Engineer: The target is a bacterial ubiquitin-like domain-containing protein: MRNIEPLDITATDVTGQNVVNVNALDREMTVRELLESLVPRMRLPPMGNGGRPLTYQARLEREGRHLHSSEVVGEALQTSDRIMLQPTIEAGGC

The starting design is a 63-residue minibinder: SKLTKEEALEQIAYNIGVYMSKAFNKYQRLKAEGKPEKAIREFIKDTKTIAMVFGEEVEKILQ

Structure prediction before any mutation:
């Protein structure tokens, strides 16, 4: 059965100083697309050490887990969920 | 593209510095607003959150 309730969430940064309320989220978007839109809205730095682009990931408070970038927002999130955006890195071999 | 372990540690250290600075600025602001108990409570919470977030990132390097 379709969920006709608007999907409304709160996004915060690590220290809770940048908070954005997102109303009526498009349930079909991916987490990646959501985060790409949130980073500028939350005024999060796009660049890190040495001018390298920062990658952000979301932590879902209700489940205590990180959201994978390919997850679908309408499947992963519920209205009134809180997510925390945090920088992430990918470390490699040598 | 992937970072070397050295580059990843440097990025993590940089991020810790950014967020500790934000936490301290929030602490100072709350004190200036006449909320010293809240300032202390929030700084402790922020420090624990920063440690958790970036400790997880460090563990990725250890594999």
């Amino acid at each position: 059965m379709r969920n006709i309730e608007p999907l409304d969430i709160t996004a915060t940064d690590v220290t809770g100083q940048n908070v954005v309320n997102v109303n009526a989220l498009d349930r079909e978007m991916t987490v990646r697309e959501l985060l790409e839109s949130l980073v500028p809205r939350m005024r999060l730095p796009p660049m890190g050490n040495g001018g390298r682009p920062l990658t952000y990931q979301a932590r879902l408070e209700r489940e205590g887990r990180h959201l994978h970038s390919s997850e679908v927002v309408g499947e992963a999130l519920q209205t009134s969920d809180r997510i925390m955006l945090q920088p992430t890195i990918e470390a490699g071999g040598c | 593209s992937k970072l070397t372990k050295e580059e990843a540690l440097e990025q993590i250290a940089y991020n810790i510095g950014v967020y500790m600075s934000k936490a301290f600025n929030k602490y100072q602001r709350l004190k200036a607003e006449g909320k010293p108990e809240k300032a202390i409570r929030e700084f402790i919470k922020d420090t624990k959150t920063i440690a958790m977030v970036f400790g997880e990132e460090v563990e990725k390097i250890l594999q």

How does it sit?

Analyst: The structures and binding effects here all come from computation rather than measurement. Two binder helices lie against the target's strands and loops. On the first, Gln11, Ile12, Asn15 and Tyr19 cover a patch including target Leu54, Pro87 and Ile89. On the second, Val53 and Phe54 meet target Gln86 and Pro87. Binder Glu7 and Glu56 form salt bridges with target Arg52 and Arg59, while Leu3 pairs its backbone with the target's tail.

Engineer: What does the binder do with alanine in place of Ile12 and leucine in place of Asn15?

Analyst: Predicted affinity holds about level. Leu15 extends the contact from target Pro87 to Leu54 and Ile89, but Ala12 hardly reaches Ile89, and hydrogen bonds to target Thr88 disappear. Gains and losses may cancel. The start remains the baseline.

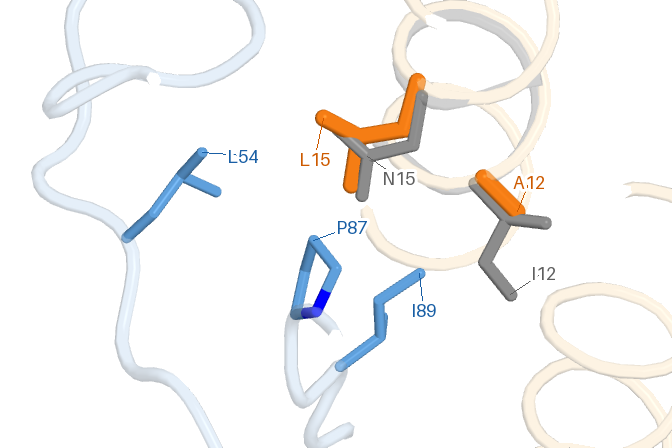
Leucine in place of Asn15 and alanine in place of Ile12 near target Leu54, Pro87 and Ile89, with old side chains gray, new ones orange and target residues blue. The close-ups each come from a single predicted structure, whose polar contacts are dashed; the discussion ignores those that don't recur across predictions.

Engineer: How about methionine in place of Lys5, tryptophan in place of Tyr19, asparagine in place of Lys22 and tyrosine in place of Phe54?

Analyst: That variant is far inferior by the score, with no reliable placement. Binder Tyr19 and Phe54 both rest on target Pro87, so larger rings might crowd it.

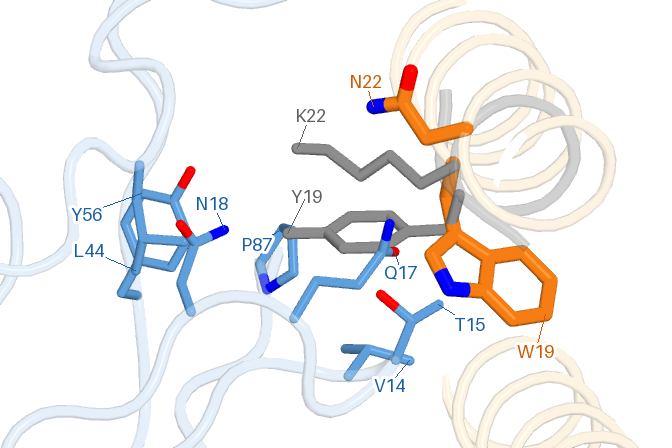
Tryptophan in place of Tyr19 and asparagine in place of Lys22, overlaid on the baseline pose near target Val14, Gln17 and Pro87.

Engineer: And histidine in place of Lys2, glutamine in place of Leu3, leucine in place of Ala8 and phenylalanine in place of Gln11?

Analyst: Predicted affinity falls sharply, and the binding mode becomes uncertain. All four original residues touch the target, and phenylalanine cannot make Gln11's hydrogen bond to the backbone of target Asn49.

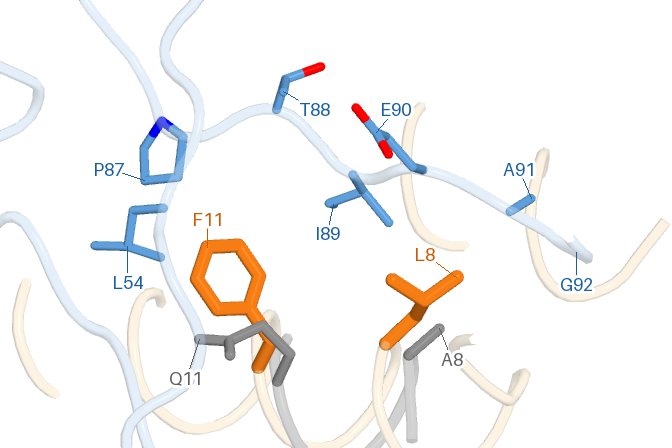
Phenylalanine in place of Gln11 and leucine in place of Ala8 near target Leu54, Ile89 and Ala91.

Engineer: Arginine in place of Gln11, with histidine in place of Glu56?

Analyst: It underperforms badly in silico, without a dependable pose. Plausibly, Arg11 brings positive charge too near target Arg52, while His56 gives up the acid that pairs with target Arg59.

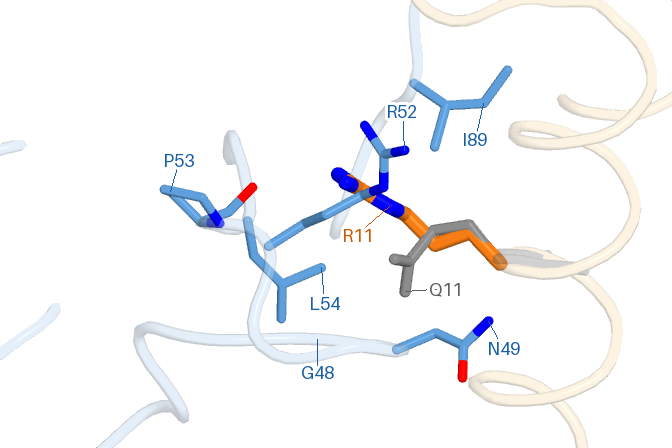
Arginine in place of Gln11, overlaid on the baseline pose near target Asn49, Arg52 and Leu54.

Engineer: What about proline in place of Lys2, methionine in place of Leu3, and leucine in place of both Tyr19 and Phe54?

Analyst: These are expected to reduce affinity greatly. The docking is uncertain, but removing both aromatic rings from target Pro87 is one possible cause.

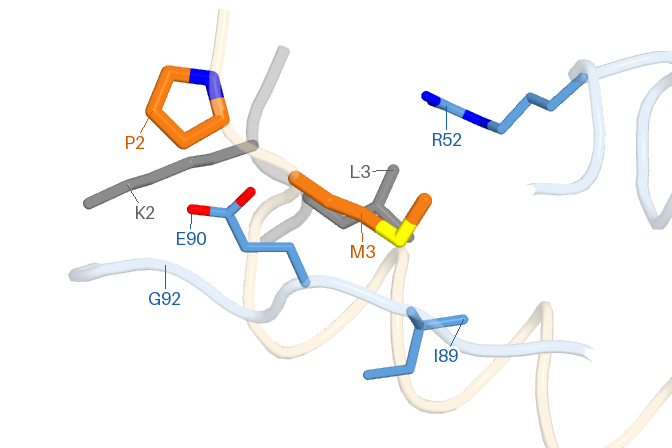
Methionine in place of Leu3 and proline in place of Lys2, overlaid on the baseline pose near target Arg52, Glu90 and Gly92.

Engineer: Isoleucine in place of Glu10 and tyrosine in place of Val53?

Analyst: The pair is predicted to diminish binding severely, and no clear pose emerges. Binder Glu10 only grazes target Asn49, whereas Val53 sits against target Gln86, where tyrosine may not fit.

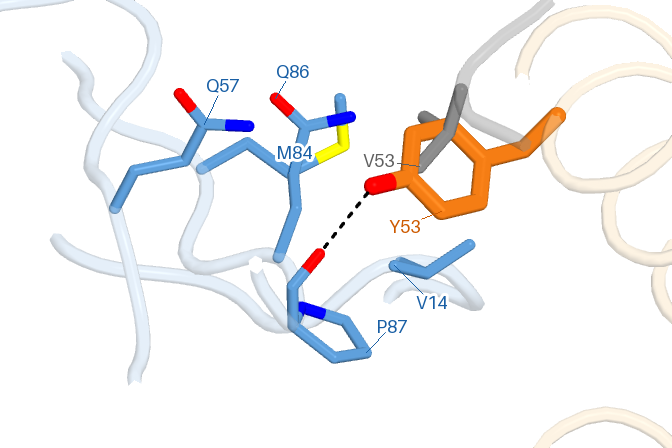
Tyrosine in place of Val53 near target Met84, Gln86 and Pro87.

Engineer: Leucine in place of both Asn15 and Phe24?

Analyst: This outperforms the start in silico and becomes the baseline. Leu15 again spans target Leu54, Pro87 and Ile89, a nonpolar patch that should suit it better than an amide, and this time binder Ile12 stays. Binder Lys60 gains a salt bridge to target Glu90. Position 24 has no lasting target contact, but an indirect contribution is possible.

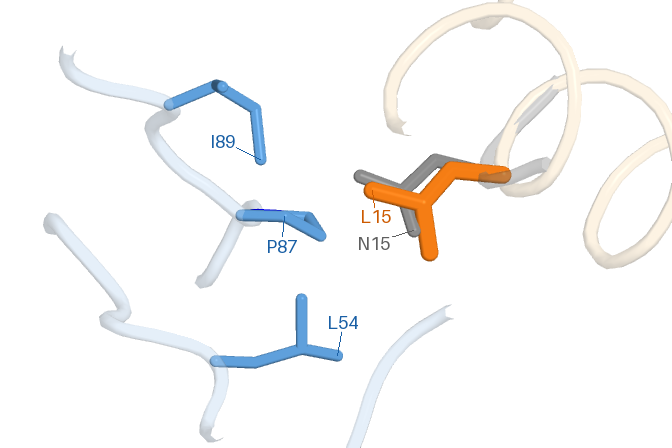
Leucine in place of Asn15 beside target Leu54, Pro87 and Ile89.

Engineer: Asparagine in place of Arg29 and aspartate in place of Met52?

Analyst: The variant is about even by the score, so the baseline stands. Binder Arg29's faint touch on target Gln17 and Met52's contact with target Arg59 both vanish, suggesting neither is essential.

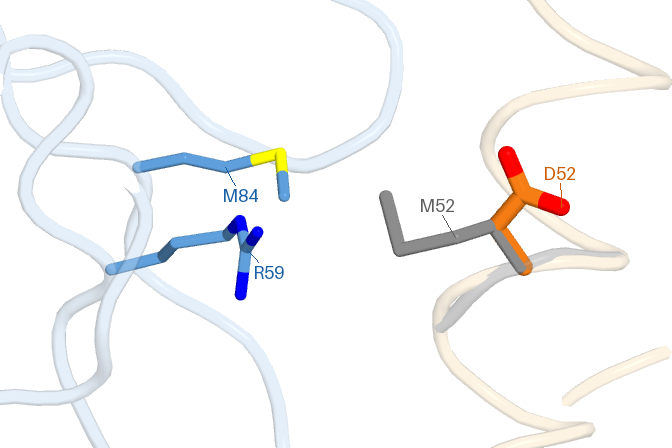
Aspartate in place of Met52 near target Arg59 and Met84.

Engineer: Histidine in place of Leu3 and asparagine in place of Lys5?

Analyst: Predicted affinity falls. His3 keeps the contact with target Arg52 and pairs with the tail's backbone, and position 5 stays marginal, so local contacts explain little. Farther away, binder Lys60 and Ile61 lose their hold on target Ile89 and Glu90.

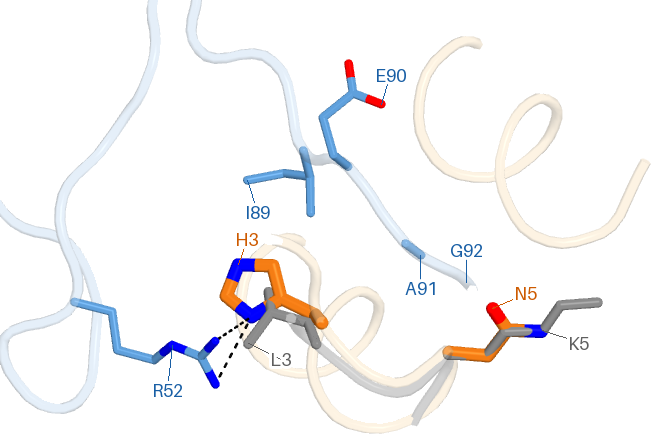
Histidine in place of Leu3 and asparagine in place of Lys5 near target Arg52, Glu90 and Gly92.

Engineer: Take methionine in place of Asp46, glutamate in place of Thr49, tyrosine in place of Lys60 and valine in place of Ile61.

Analyst: That underperforms heavily in silico. Tyr60 loses lysine's polar links to target Thr88, Ile89 and Glu90. Val61 and Glu49 loosen contacts with target Ile89 and Met84, and Met46's added contact with target Gln17 apparently cannot compensate.

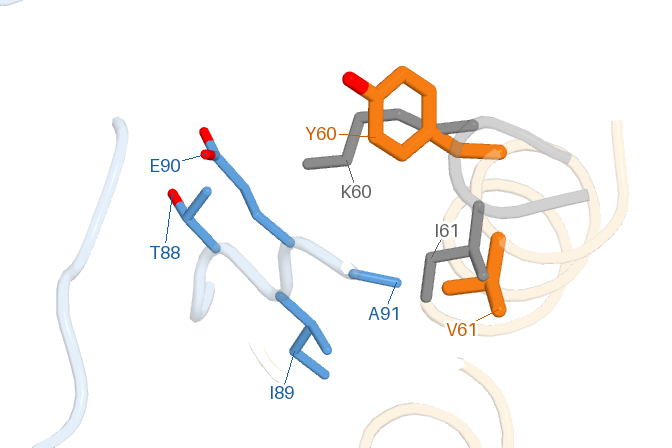
Tyrosine in place of Lys60 and valine in place of Ile61 near target Thr88, Ile89 and Glu90.

Engineer: Leucine in place of Lys2, glycine in place of Ala8, methionine in place of Val18 and asparagine in place of Ile40?

Analyst: Together they are predicted to boost binding, and all four join the baseline. Met18 reaches target Pro45, which the shorter valine does not, and binder Leu3 adds target Ala91. Leu2 leaves target Gly92, Gly8 and Asn40 make little or no contact, and the Lys60 salt bridge goes. The new nonpolar contact may help, though no mutation is isolated.

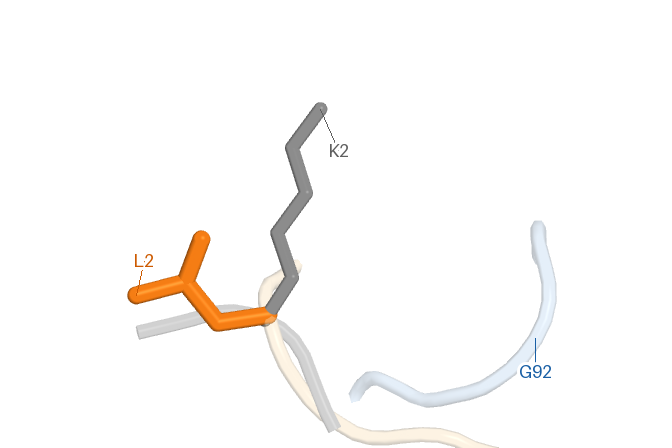
Leucine in place of Lys2 near target Gly92.

Engineer: Alanine in place of Leu3 and phenylalanine in place of Leu15?

Analyst: The result is inferior by the score. Phe15 covers the nonpolar patch, but Ala3 loses target Arg52. Binder Glu7's salt bridge to that arginine and Gln11's bond to target Asn49 also go, so Leu3 may brace this corner.

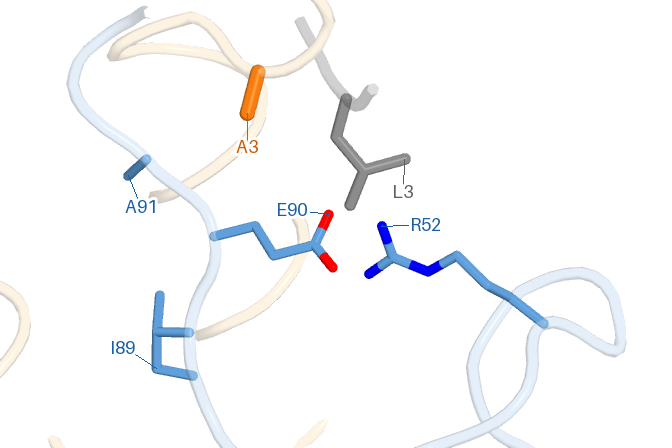
Alanine in place of Leu3 near target Arg52, Glu90 and Ala91.

Engineer: Aspartate in place of Thr49, glutamine in place of Met52, methionine in place of Phe54 and glutamate in place of Ile61?

Analyst: Predicted affinity drops steeply. Asp49 leaves target Met84, Gln52 leaves target Arg59, and Met54 only brushes target Pro87. Glu61 does reach target Ile89, but a charge probably suits that surface poorly.

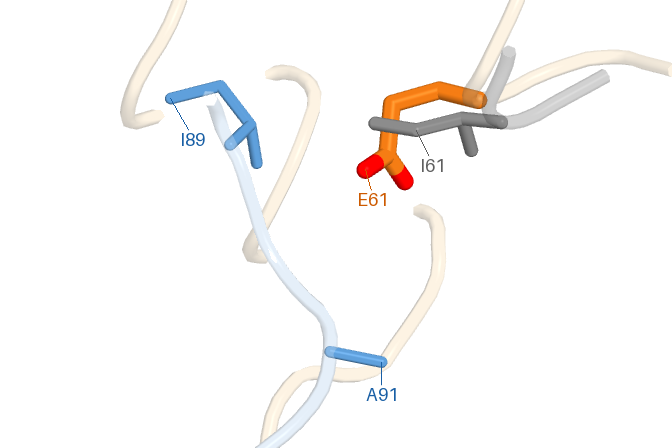
Glutamate in place of Ile61 near target Ile89 and Ala91.

Engineer: Valine in place of Leu3, tryptophan in place of Ile50, glutamate in place of Val53 and leucine in place of Phe54?

Analyst: The variant is much inferior by the score and has no settled position. Added bulk near target Val14, a charge against target Gln86 or the missing ring at target Pro87 could each be responsible.

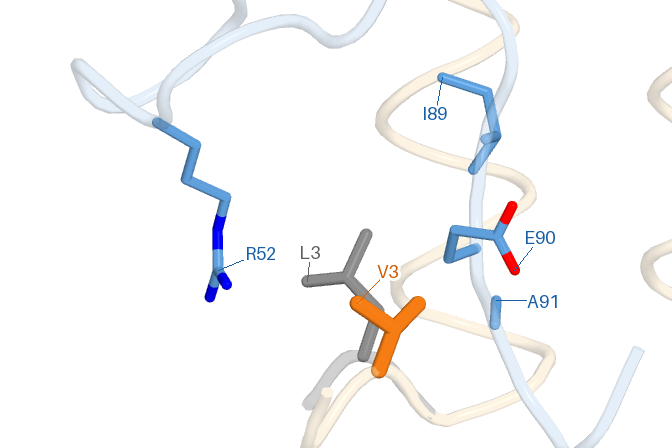
Valine in place of Leu3, overlaid on the baseline pose near target Arg52 and Ala91.

Engineer: Glutamine in place of Glu7, asparagine in place of Asp46, proline in place of Met52 and isoleucine in place of Glu56?

Analyst: Expect a large reduction in affinity. The salt bridges to target Arg52 and Arg59 both disappear, and Asn46 only skims target Thr15. Proline may also distort the second helix, where binder Thr49 and Phe54 lose their contacts.

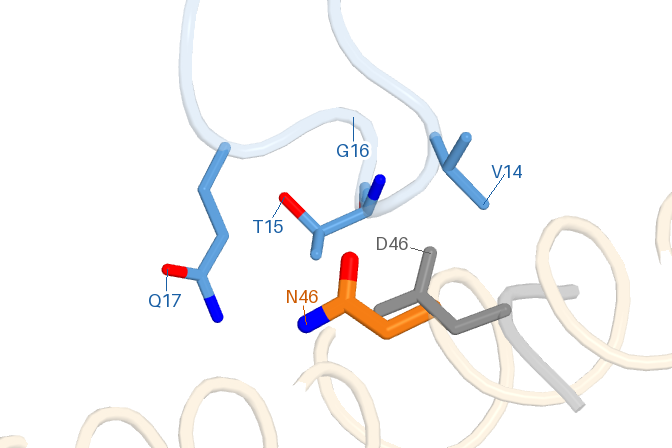
Asparagine in place of Asp46 near target Thr15 and Gln17.

Engineer: Isoleucine in place of both Glu7 and Lys22, with arginine in place of both Lys26 and Ile61?

Analyst: In silico, it underperforms by a wide margin. Arg26 preserves the bond to target Thr15, Ile22 makes a backbone bond with target Gln17, and Arg61 adds bonds to the target's tail. Yet Ile7 abandons target Arg52 and binder Leu3 loses its anchorage, which probably outweighs those additions.

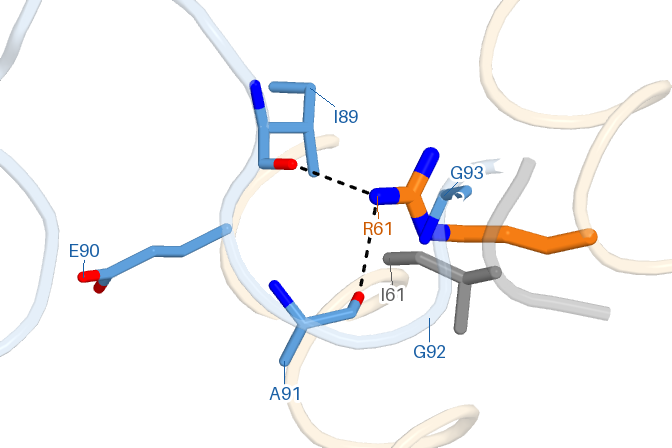
Arginine in place of Ile61 near target Ile89, Ala91 and Gly92.

Engineer: Valine in place of Ile12 and histidine in place of Tyr19?

Analyst: Predicted affinity is essentially unchanged, and the baseline stays. Val12 still meets target Ile89, and His19 still covers target Val14 and Pro87. A smaller branched chain and a smaller ring seem sufficient.

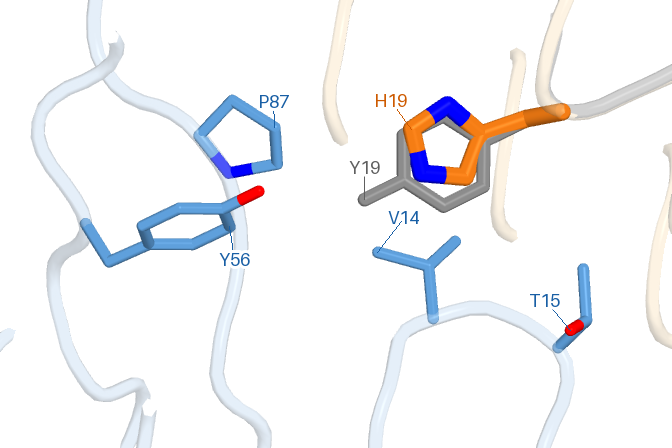
Histidine in place of Tyr19 near target Val14 and Pro87.

Engineer: Valine in place of Tyr14, aspartate in place of Lys26, histidine in place of Phe54 and tyrosine in place of Lys60?

Analyst: These are predicted to diminish binding drastically, leaving the pose in doubt. All four original residues contact the target, and aspartate cannot donate Lys26's hydrogen bond to the backbone of target Thr15.

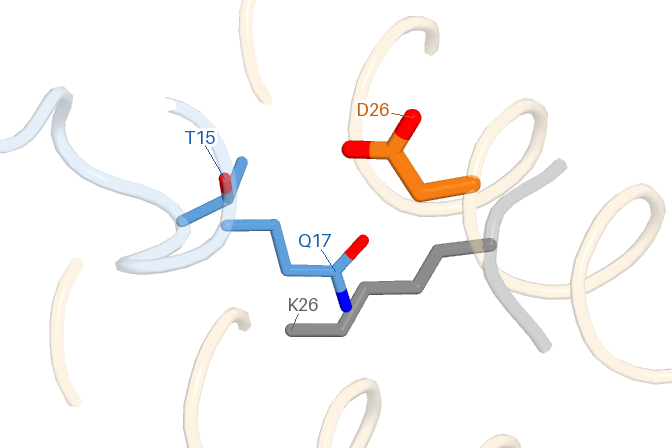
Aspartate in place of Lys26 near target Thr15 and Gln17.

Engineer: Arginine in place of Tyr14 and valine in place of Leu15?

Analyst: Predicted affinity falls a long way. Arg14 loses target Gly48, and Val15 no longer reaches target Leu54. Binder Glu7 and Gln11 also release target Arg52 and Asn49, suggesting that this stretch of helix loosens as a whole.

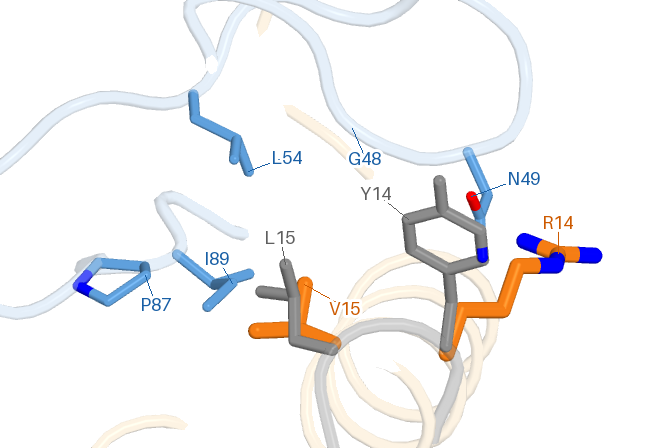
Valine in place of Leu15 and arginine in place of Tyr14 near target Gly48, Asn49, Leu54 and Pro87.

Engineer: Which design comes out best?

Analyst: The baseline carrying Leu2, Gly8, Leu15, Met18, Leu24 and Asn40. It is far superior to the start by the score, with a confidently modelled interface: SLLTKEEGLEQIAYLIGMYMSKALNKYQRLKAEGKPEKANREFIKDTKTIAMVFGEEVEKILQ

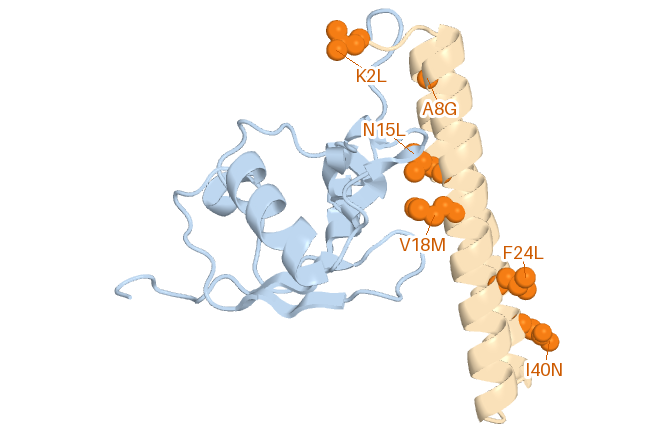
The final complex, with the target pale blue, the binder pale orange and side chains that differ from the start as orange spheres.

Engineer: So what does this target want?

Analyst: The predictions favor nonpolar cover around target Leu54, Pro87 and Ile89, supplied by binder Leu15, a branched residue at 12, a modest ring at 19 and Phe54. They also favor compact Val53 against target Gln86, Tyr14 over target Gly48 and possibly Met18 at target Pro45.

Around that center, they favor acids at binder 7 and 56 facing the target's arginines, Leu3 against its tail, and hydrogen bonds from binder Gln11, Lys26, Glu57 and Lys60. They argue against removing those acids, putting bulk or charge at 53, or replacing Leu3 or Phe54. Since mutations always come in groups, each single-position preference remains an inference.